The starting design was a 79-residue helical minibinder set against holo-[acyl-carrier-protein] synthase from the Parcubacteria group.

Target: MNSVRKNIGFDLVEIARFKKLGKNAPFFKKVFTERERLYCFLYKNPFPHLAGIFAAKEAAAKALGVNKFPFAAIEVRHAPSGKPELWLGGKRIKRVAVSISHTDTAAGAVVIVNGR

Starting binder: MKLSKEELIEELNKLPTDKDSAKELLQYVVDYFGDLTEEEKHIVDNLEKQIESAKDPKALKLIMEVMAEPVLPRIEKQQ

In silico complex, binder last:
Amino acid sequence: MNSVRKNIGFDLVEIARFKKLGKNAPFFKKVFTERERLYCFLYKNPFPHLAGIFAAKEAAAKALGVNKFPFAAIEVRHAPSGKPELWLGGKRIKRVAVSISHTDTAAGAVVIVNGR
Amino acid sequence: MKLSKEELIEELNKLPTDKDSAKELLQYVVDYFGDLTEEEKHIVDNLEKQIESAKDPKALKLIMEVMAEPVLPRIEKQQ
């Protein structure tokens, strides 16, 4: 018998972590999809956006209970309203709510998964 | 008269994947903004460079998708 429960994940990431790597770091291709990198690097300062997406992926892994980080397998996109969404295999994960926020120095994300 | 975000999505899905269509879409987005901030000017400049440097239709389609909806949250409706 499956019970309905909420799985929650949270992650907080230092923006400087990404600044230190530099924009050409191989790490970015390993963690971020091409779409995500294109989105972030449109901005003059891409690092808050990279950190936010990274935090969302980490929070998603925690909320979904995945032992491995499915970084490139899960894609963060933005709805027309600007609200973040999680996508897997070209399809939006509808049972997931995502919130991303940042200060000048850190980005954080919360992911909530409905147990259905 | 400006298209709604939903109408813009529908038009994006109909556009052929070529540089002329991408430039036309970008020009529509620029006109939608009206008075661009410095950040928005930077974003537009980068989009222009990405369109011109796109090597194949797959790369160009990705640029067009990223431009129109989830990546340009700074676009405010001026309606």

The binder's third and fourth helices lay across a target helix bearing Arg35, Leu38, Tyr39 and Leu42. Binder Ile43, Leu47, Leu62 and Val66 supplied hydrophobic contact, Asn46 hydrogen-bonded to the target backbone, and Glu65 paired with target Arg35. The first helix reached a target loop at Pro80. All structures and outcomes here were computed rather than measured, each effect coming from a comparison of predicted interfaces.

## Variant 1

Lysine in place of Ala59, leucine in place of Glu65 and tryptophan in place of Glu76 left predicted binding about level. Lys59 formed a salt bridge with target Glu34 and Trp76 settled against target Pro80 and Ser81, but Leu65 gave up the bridge to target Arg35. Gains and losses may have cancelled, and the starting design remained the current lead.

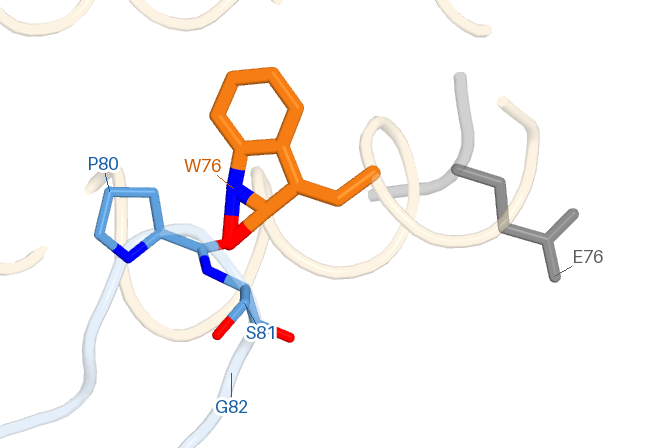
Tryptophan in place of Glu76 by target Pro80, Ser81 and Gly82, with the old side chain gray, the new one orange and target residues blue. Each close-up shows one of several predicted models, with close polar atoms joined by dashes; the discussion ignores those that don't recur across predictions.

## Variant 2

Tyrosine in place of Lys5, valine in place of Glu39 and phenylalanine in place of Val66 made a much poorer predicted binder. No reliable placement emerged. Val66 had nestled among target Arg35, Leu38 and Tyr39, where a ring may not have fitted, though losing Lys5's hydrogen bond to target Pro80 could also have mattered.

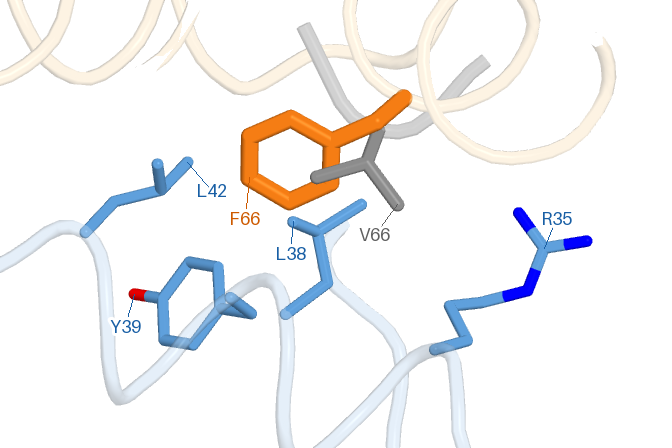
Phenylalanine in place of Val66, with target Arg35, Leu38, Tyr39 and Leu42.

## Variant 3

The calculation strongly disfavored glutamate in place of Leu62, arginine in place of Glu65 and phenylalanine in place of Pro73. The docking became uncertain. Plausibly, Glu62 brought an unwelcome charge beside target Glu34 and Leu38, while Arg65 turned attraction to target Arg35 into repulsion.

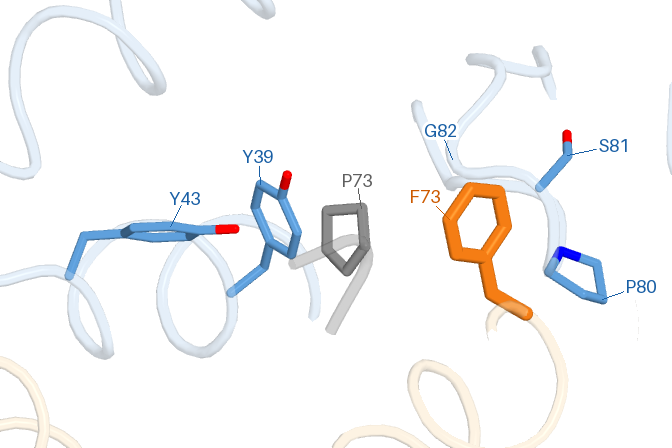
Phenylalanine in place of Pro73, overlaid on the earlier pose with target Tyr39, Pro80 and Ser81.

## Variant 4

With alanine in place of Ile43, valine in place of Leu62 and aspartate in place of Glu69, the design was a far poorer predicted binder. Its position was unresolved. Ile43 had covered target Leu42 and Tyr43, and Leu62 had reached target Leu38, so shortening both probably thinned the hydrophobic contact.

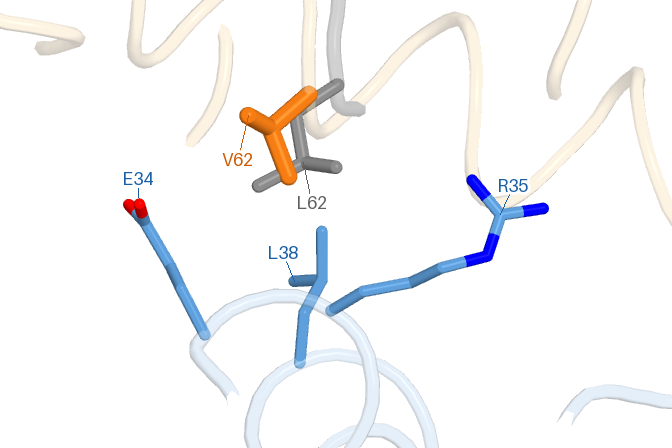
Valine in place of Leu62, overlaid on the earlier pose with target Glu34, Arg35 and Leu38.

## Variant 5

Lysine in place of Leu62, serine in place of Glu69 and alanine in place of Arg74 were heavily disfavored. The model found no dependable arrangement. Only Leu62 had made substantial contact, making it the likeliest cause, although it was never swapped alone.

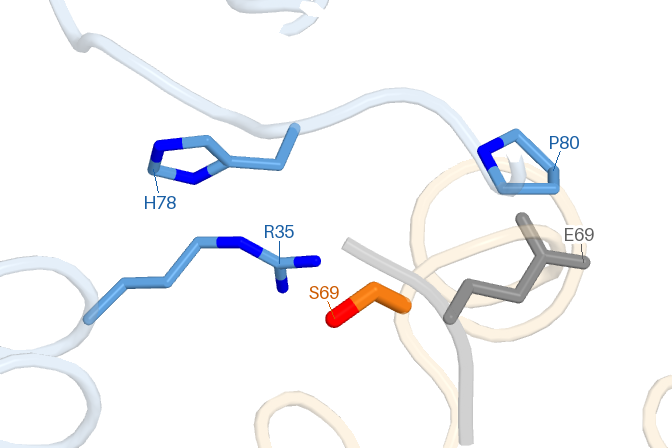
Serine in place of Glu69, overlaid on the earlier pose with target Arg35, His78 and Pro80.

## Variant 6

Aspartate in place of Tyr28, aspartate in place of Glu38 and alanine in place of Pro73 gave a better predicted binder, which became the current lead. Neither aspartate held a steady contact, but Ala73 met target Ser81. The binder shifted: its Gln50 gained a hydrogen bond to the backbone of target Leu38, while its Lys5, Pro70 and Val71 lost some packing. Removing a proline may have let the fourth helix settle differently, though the swaps could not be separated.

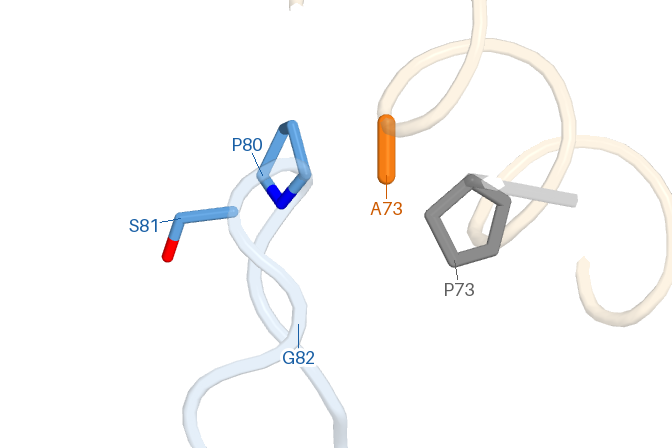
Alanine in place of Pro73 by target Pro80, Ser81 and Gly82, with the old binder overlaid on the new pose.

## Variant 7

Tryptophan in place of Glu76, this time alone, was favored by the calculation and carried forward. The glutamate had only grazed the target loop, whereas the broad indole ring rested on target Ser81. Binder Glu69 also gained a hydrogen bond to target His78, suggesting that the ring steadied this end of the helix.

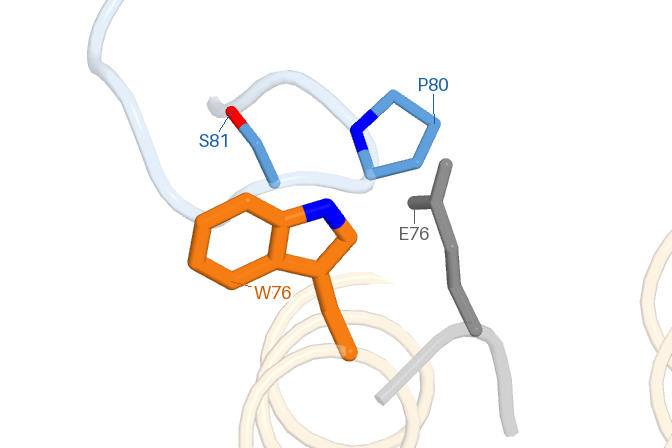
Tryptophan in place of Glu76 beside target Pro80 and Ser81.

## Variant 8

A better predicted binder came from serine in place of Thr37, threonine in place of Leu47 and glutamate in place of Pro57, and all were kept. Ser37 and Glu57 made no steady contact, and Thr47 largely withdrew from target Leu42. Binder Glu69 added a hydrogen bond to the backbone of target His78, but the swapped residues' own contacts did not explain the gain.

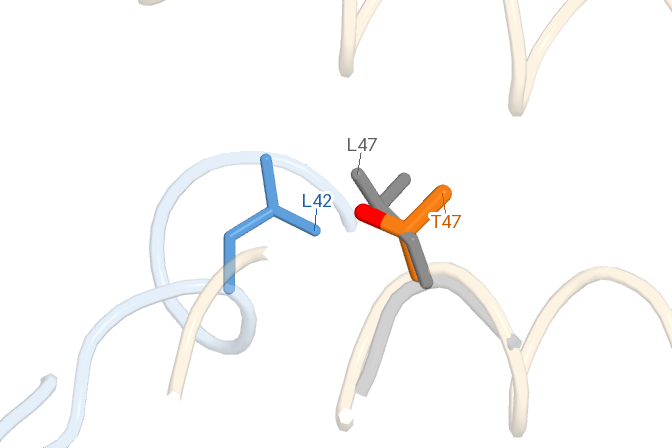
Threonine in place of Leu47 near target Leu42.

## Variant 9

Aspartate in place of Asn46, proline in place of Ile63 and isoleucine in place of Glu65 produced a much poorer predicted binder. No convincing complex formed. Aspartate lacks the amide hydrogens that Asn46 presumably offered to the backbone of target Phe41 and Leu42. Proline could also have bent the fourth helix, and isoleucine could not pair with target Arg35.

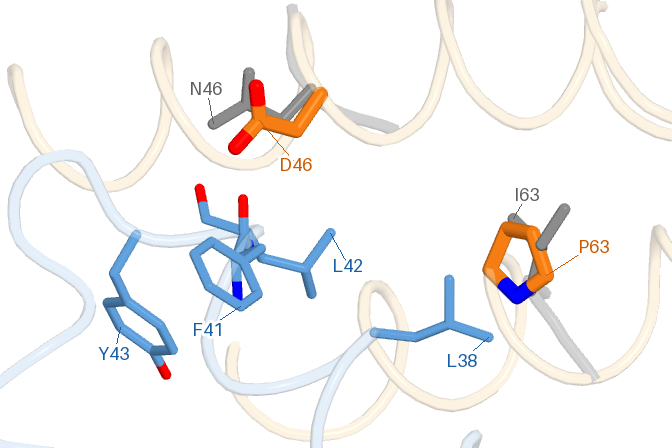
Aspartate in place of Asn46 and proline in place of Ile63, overlaid on the earlier pose with target Leu38, Phe41 and Leu42.

## Variant 10

Aspartate in place of Gln50, tyrosine in place of Glu69 and serine in place of Ala73 were sharply disfavored. The binder could not be placed with confidence. In the current lead, Glu69 bridged to target Arg35, lay against target Tyr39 and hydrogen-bonded to target His78, a combination tyrosine was unlikely to reproduce. Aspartate was also ill suited to donating Gln50's hydrogen bond.

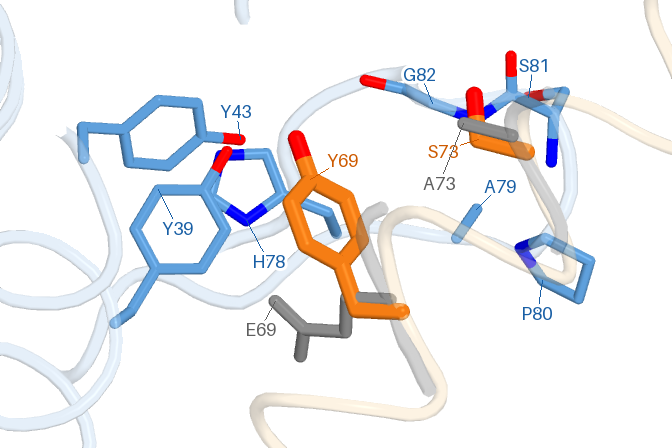
Tyrosine in place of Glu69 and serine in place of Ala73, overlaid on the earlier pose with target Tyr39, His78 and Pro80.

## Variant 11

Alanine in place of Glu39, phenylalanine in place of Gln50 and isoleucine in place of Glu69 yielded a far poorer predicted binder. Phe50 spread over target Leu38, Phe41 and Leu42, and Ile69 still touched target Tyr39 and His78, but the polar bonds at both positions vanished. Ala39 lost hold of target Tyr43 and Lys44. Added hydrophobic surface apparently could not make up for this.

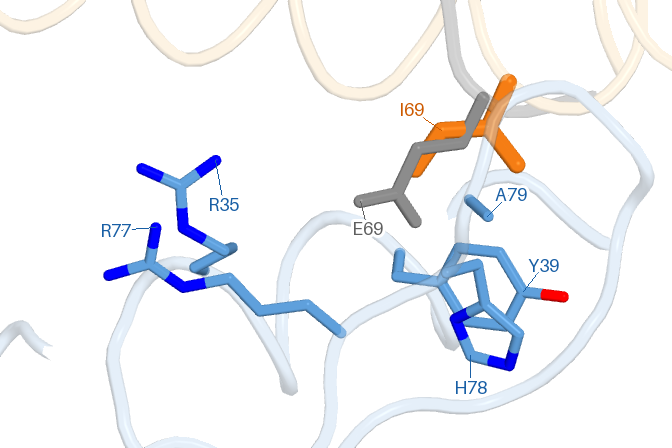
Isoleucine in place of Glu69 among target Arg35, Tyr39 and His78.

## Variant 12

The calculation went strongly against asparagine in place of Glu39, glutamate in place of Ile43 and arginine in place of Glu69. Asn39 lost the hydrogen bond to target Lys44, Glu43 kept target Leu42 but not Tyr43, and Arg69 left the interface, perhaps repelled by target Arg35. New packing by binder Met67 and Val71 did not compensate.

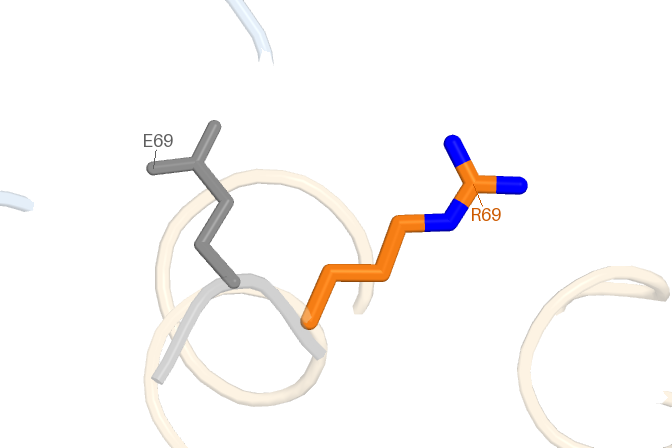
Arginine in place of Glu69, with the old binder overlaid on the new pose and no target residues drawn.

## Variant 13

With proline in place of Gln50, isoleucine in place of Leu72 and glutamate in place of Ala73, the result was a much poorer predicted binder. Its orientation was left undetermined. Proline probably disrupted the third helix, while the other swaps altered the residues holding target Pro80.

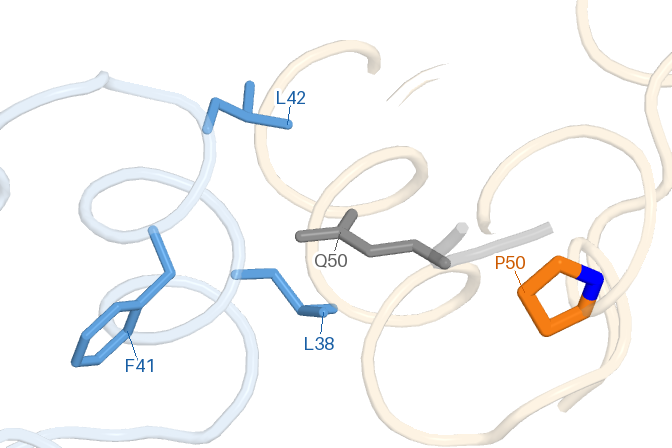
Proline in place of Gln50, overlaid on the earlier pose with target Leu38, Phe41 and Leu42.

## Variant 14

Valine in place of Ile43, phenylalanine in place of Asn46 and aspartate in place of Pro70 were disfavored. Val43 no longer reached target Tyr43, Asp70 met target Leu42, and Phe46 traded backbone hydrogen bonds for broader packing. Binder His42 picked up backbone bonds nearby, which may have limited the damage, but binder Gln50 and Glu69 lost theirs.

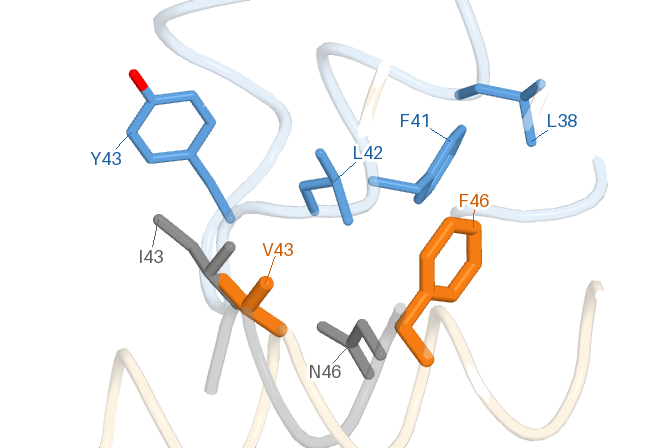
Phenylalanine in place of Asn46 and valine in place of Ile43, with target Leu38, Phe41, Leu42 and Tyr43.

## Variant 15

Asparagine in place of Gln50, lysine in place of Ala59 and arginine in place of Lys77 made a better predicted binder, which took over as the current lead. Lys59 lay along target Leu38 and formed a salt bridge with target Glu34, now with binder Glu65 still present. That seemed the likeliest source of the gain, since Asn50 only brushed the target and binder Arg77 made no steady contact.

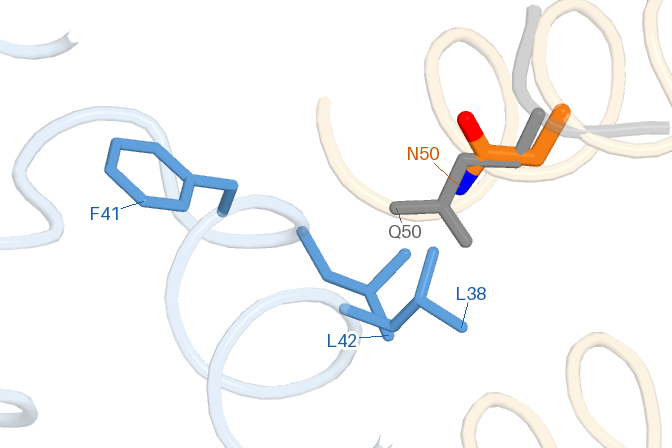
Asparagine in place of Gln50 near target Leu38, Phe41 and Leu42.

## Variant 16

Isoleucine in place of Leu72 was strongly disfavored. It still touched target Pro80, but the backbone hydrogen bond between binder Ala73 and that proline disappeared. Isoleucine branches closer to the main chain than leucine, which may have nudged helix and loop out of alignment.

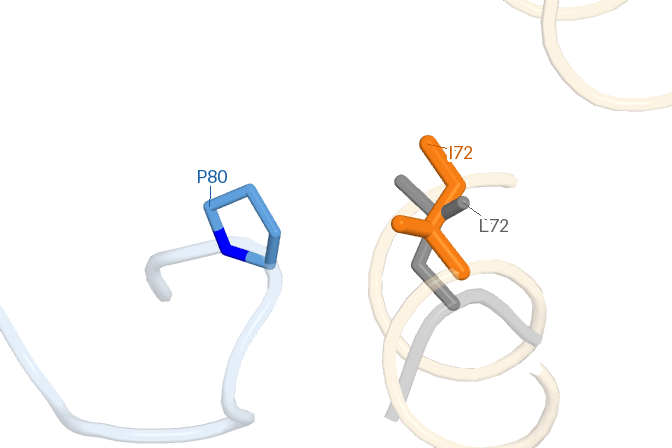
Isoleucine in place of Leu72 against target Pro80.

## Variant 17

Aspartate in place of Glu39, glutamine in place of Glu69 and glutamate in place of Leu72 gave a poorer predicted binder. The shorter Asp39 scarcely reached target Lys44, while Glu72 kept contact with target Pro80. Gln69 retained its packing and bonded to the backbone of target Ala79, but lost the salt bridge to target Arg35 and the hydrogen bonds to target His78. Shape without charge seemed only a partial substitute.

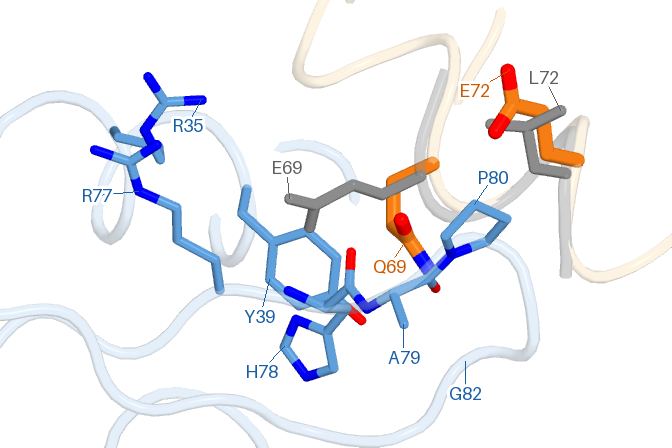
Glutamine in place of Glu69 and glutamate in place of Leu72, with target Arg35, Tyr39, His78 and Pro80.

## Variant 18

Tyrosine in place of Val66 was enough to make a far poorer predicted binder. No trustworthy pose remained. The valine had been enclosed by target Arg35, Leu38, Tyr39 and Leu42, and this result, like the earlier one with phenylalanine, suggested too little room for an aromatic ring.

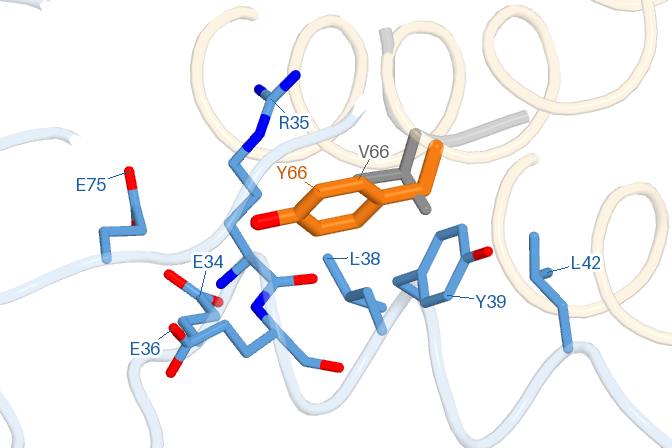
Tyrosine in place of Val66, overlaid on the earlier pose with target Arg35, Leu38, Tyr39 and Leu42.

## Variant 19

Leucine in place of Glu39, glutamate in place of Lys59 and alanine in place of Glu65 were heavily disfavored by the calculation. Glu59 set a negative charge beside target Glu34, Ala65 lost the bridge to target Arg35, and Leu39 kept target Tyr43 but no longer bonded to target Lys44. The charge matching had probably been important.

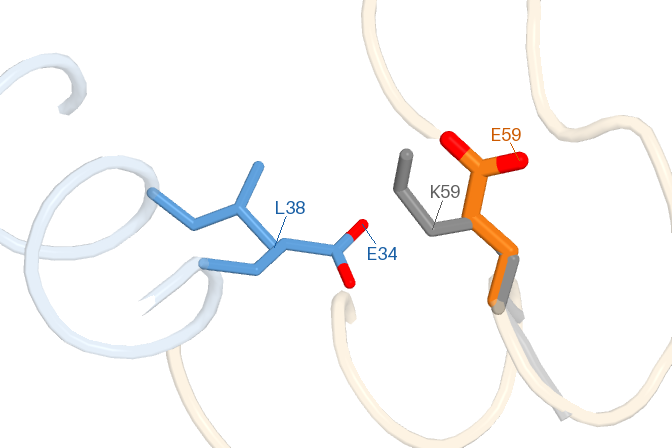
Glutamate in place of Lys59 beside target Glu34 and Leu38.

## What the target favored

The best design was variant 15, which combined the swaps of variants 6, 7, 8 and 15. It was a far better predicted binder than the start, with a confidently modelled interface.

Final binder: MKLSKEELIEELNKLPTDKDSAKELLQDVVDYFGDLSDEEKHIVDNTEKNIESAKDEKKLKLIMEVMAEPVLARIWRQQ

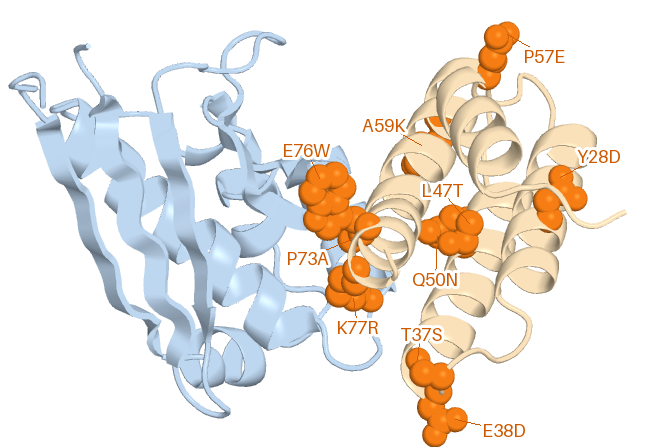
The whole final complex, with the target pale blue, the binder pale orange and side chains that differ from the start as orange spheres.

The predictions favored a compact hydrophobic center, with binder Val66, Leu62 and Ile43 covering target Leu38, Tyr39, Leu42 and Tyr43. Around it they favored matched charges: binder Lys59 for target Glu34, and binder Glu65 and Glu69 for target Arg35, with Glu69 also bonding to target His78. Binder Asn46 and Glu39 suited the exposed target backbone from Phe41 to Lys44. At the target's Pro80 and Ser81 loop, the preferred binder residues were leucine at 72, a small alanine at 73 and a broad tryptophan at 76.

The clearest things to avoid, each tested alone, were tyrosine at binder position 66 and isoleucine at 72. Evidence from combined swaps also argued against shortening or charging binder Leu62 and Ile43, placing like charges opposite target Glu34 or Arg35, putting proline at binder position 50 or 63, and trading the polar anchors for hydrophobic bulk.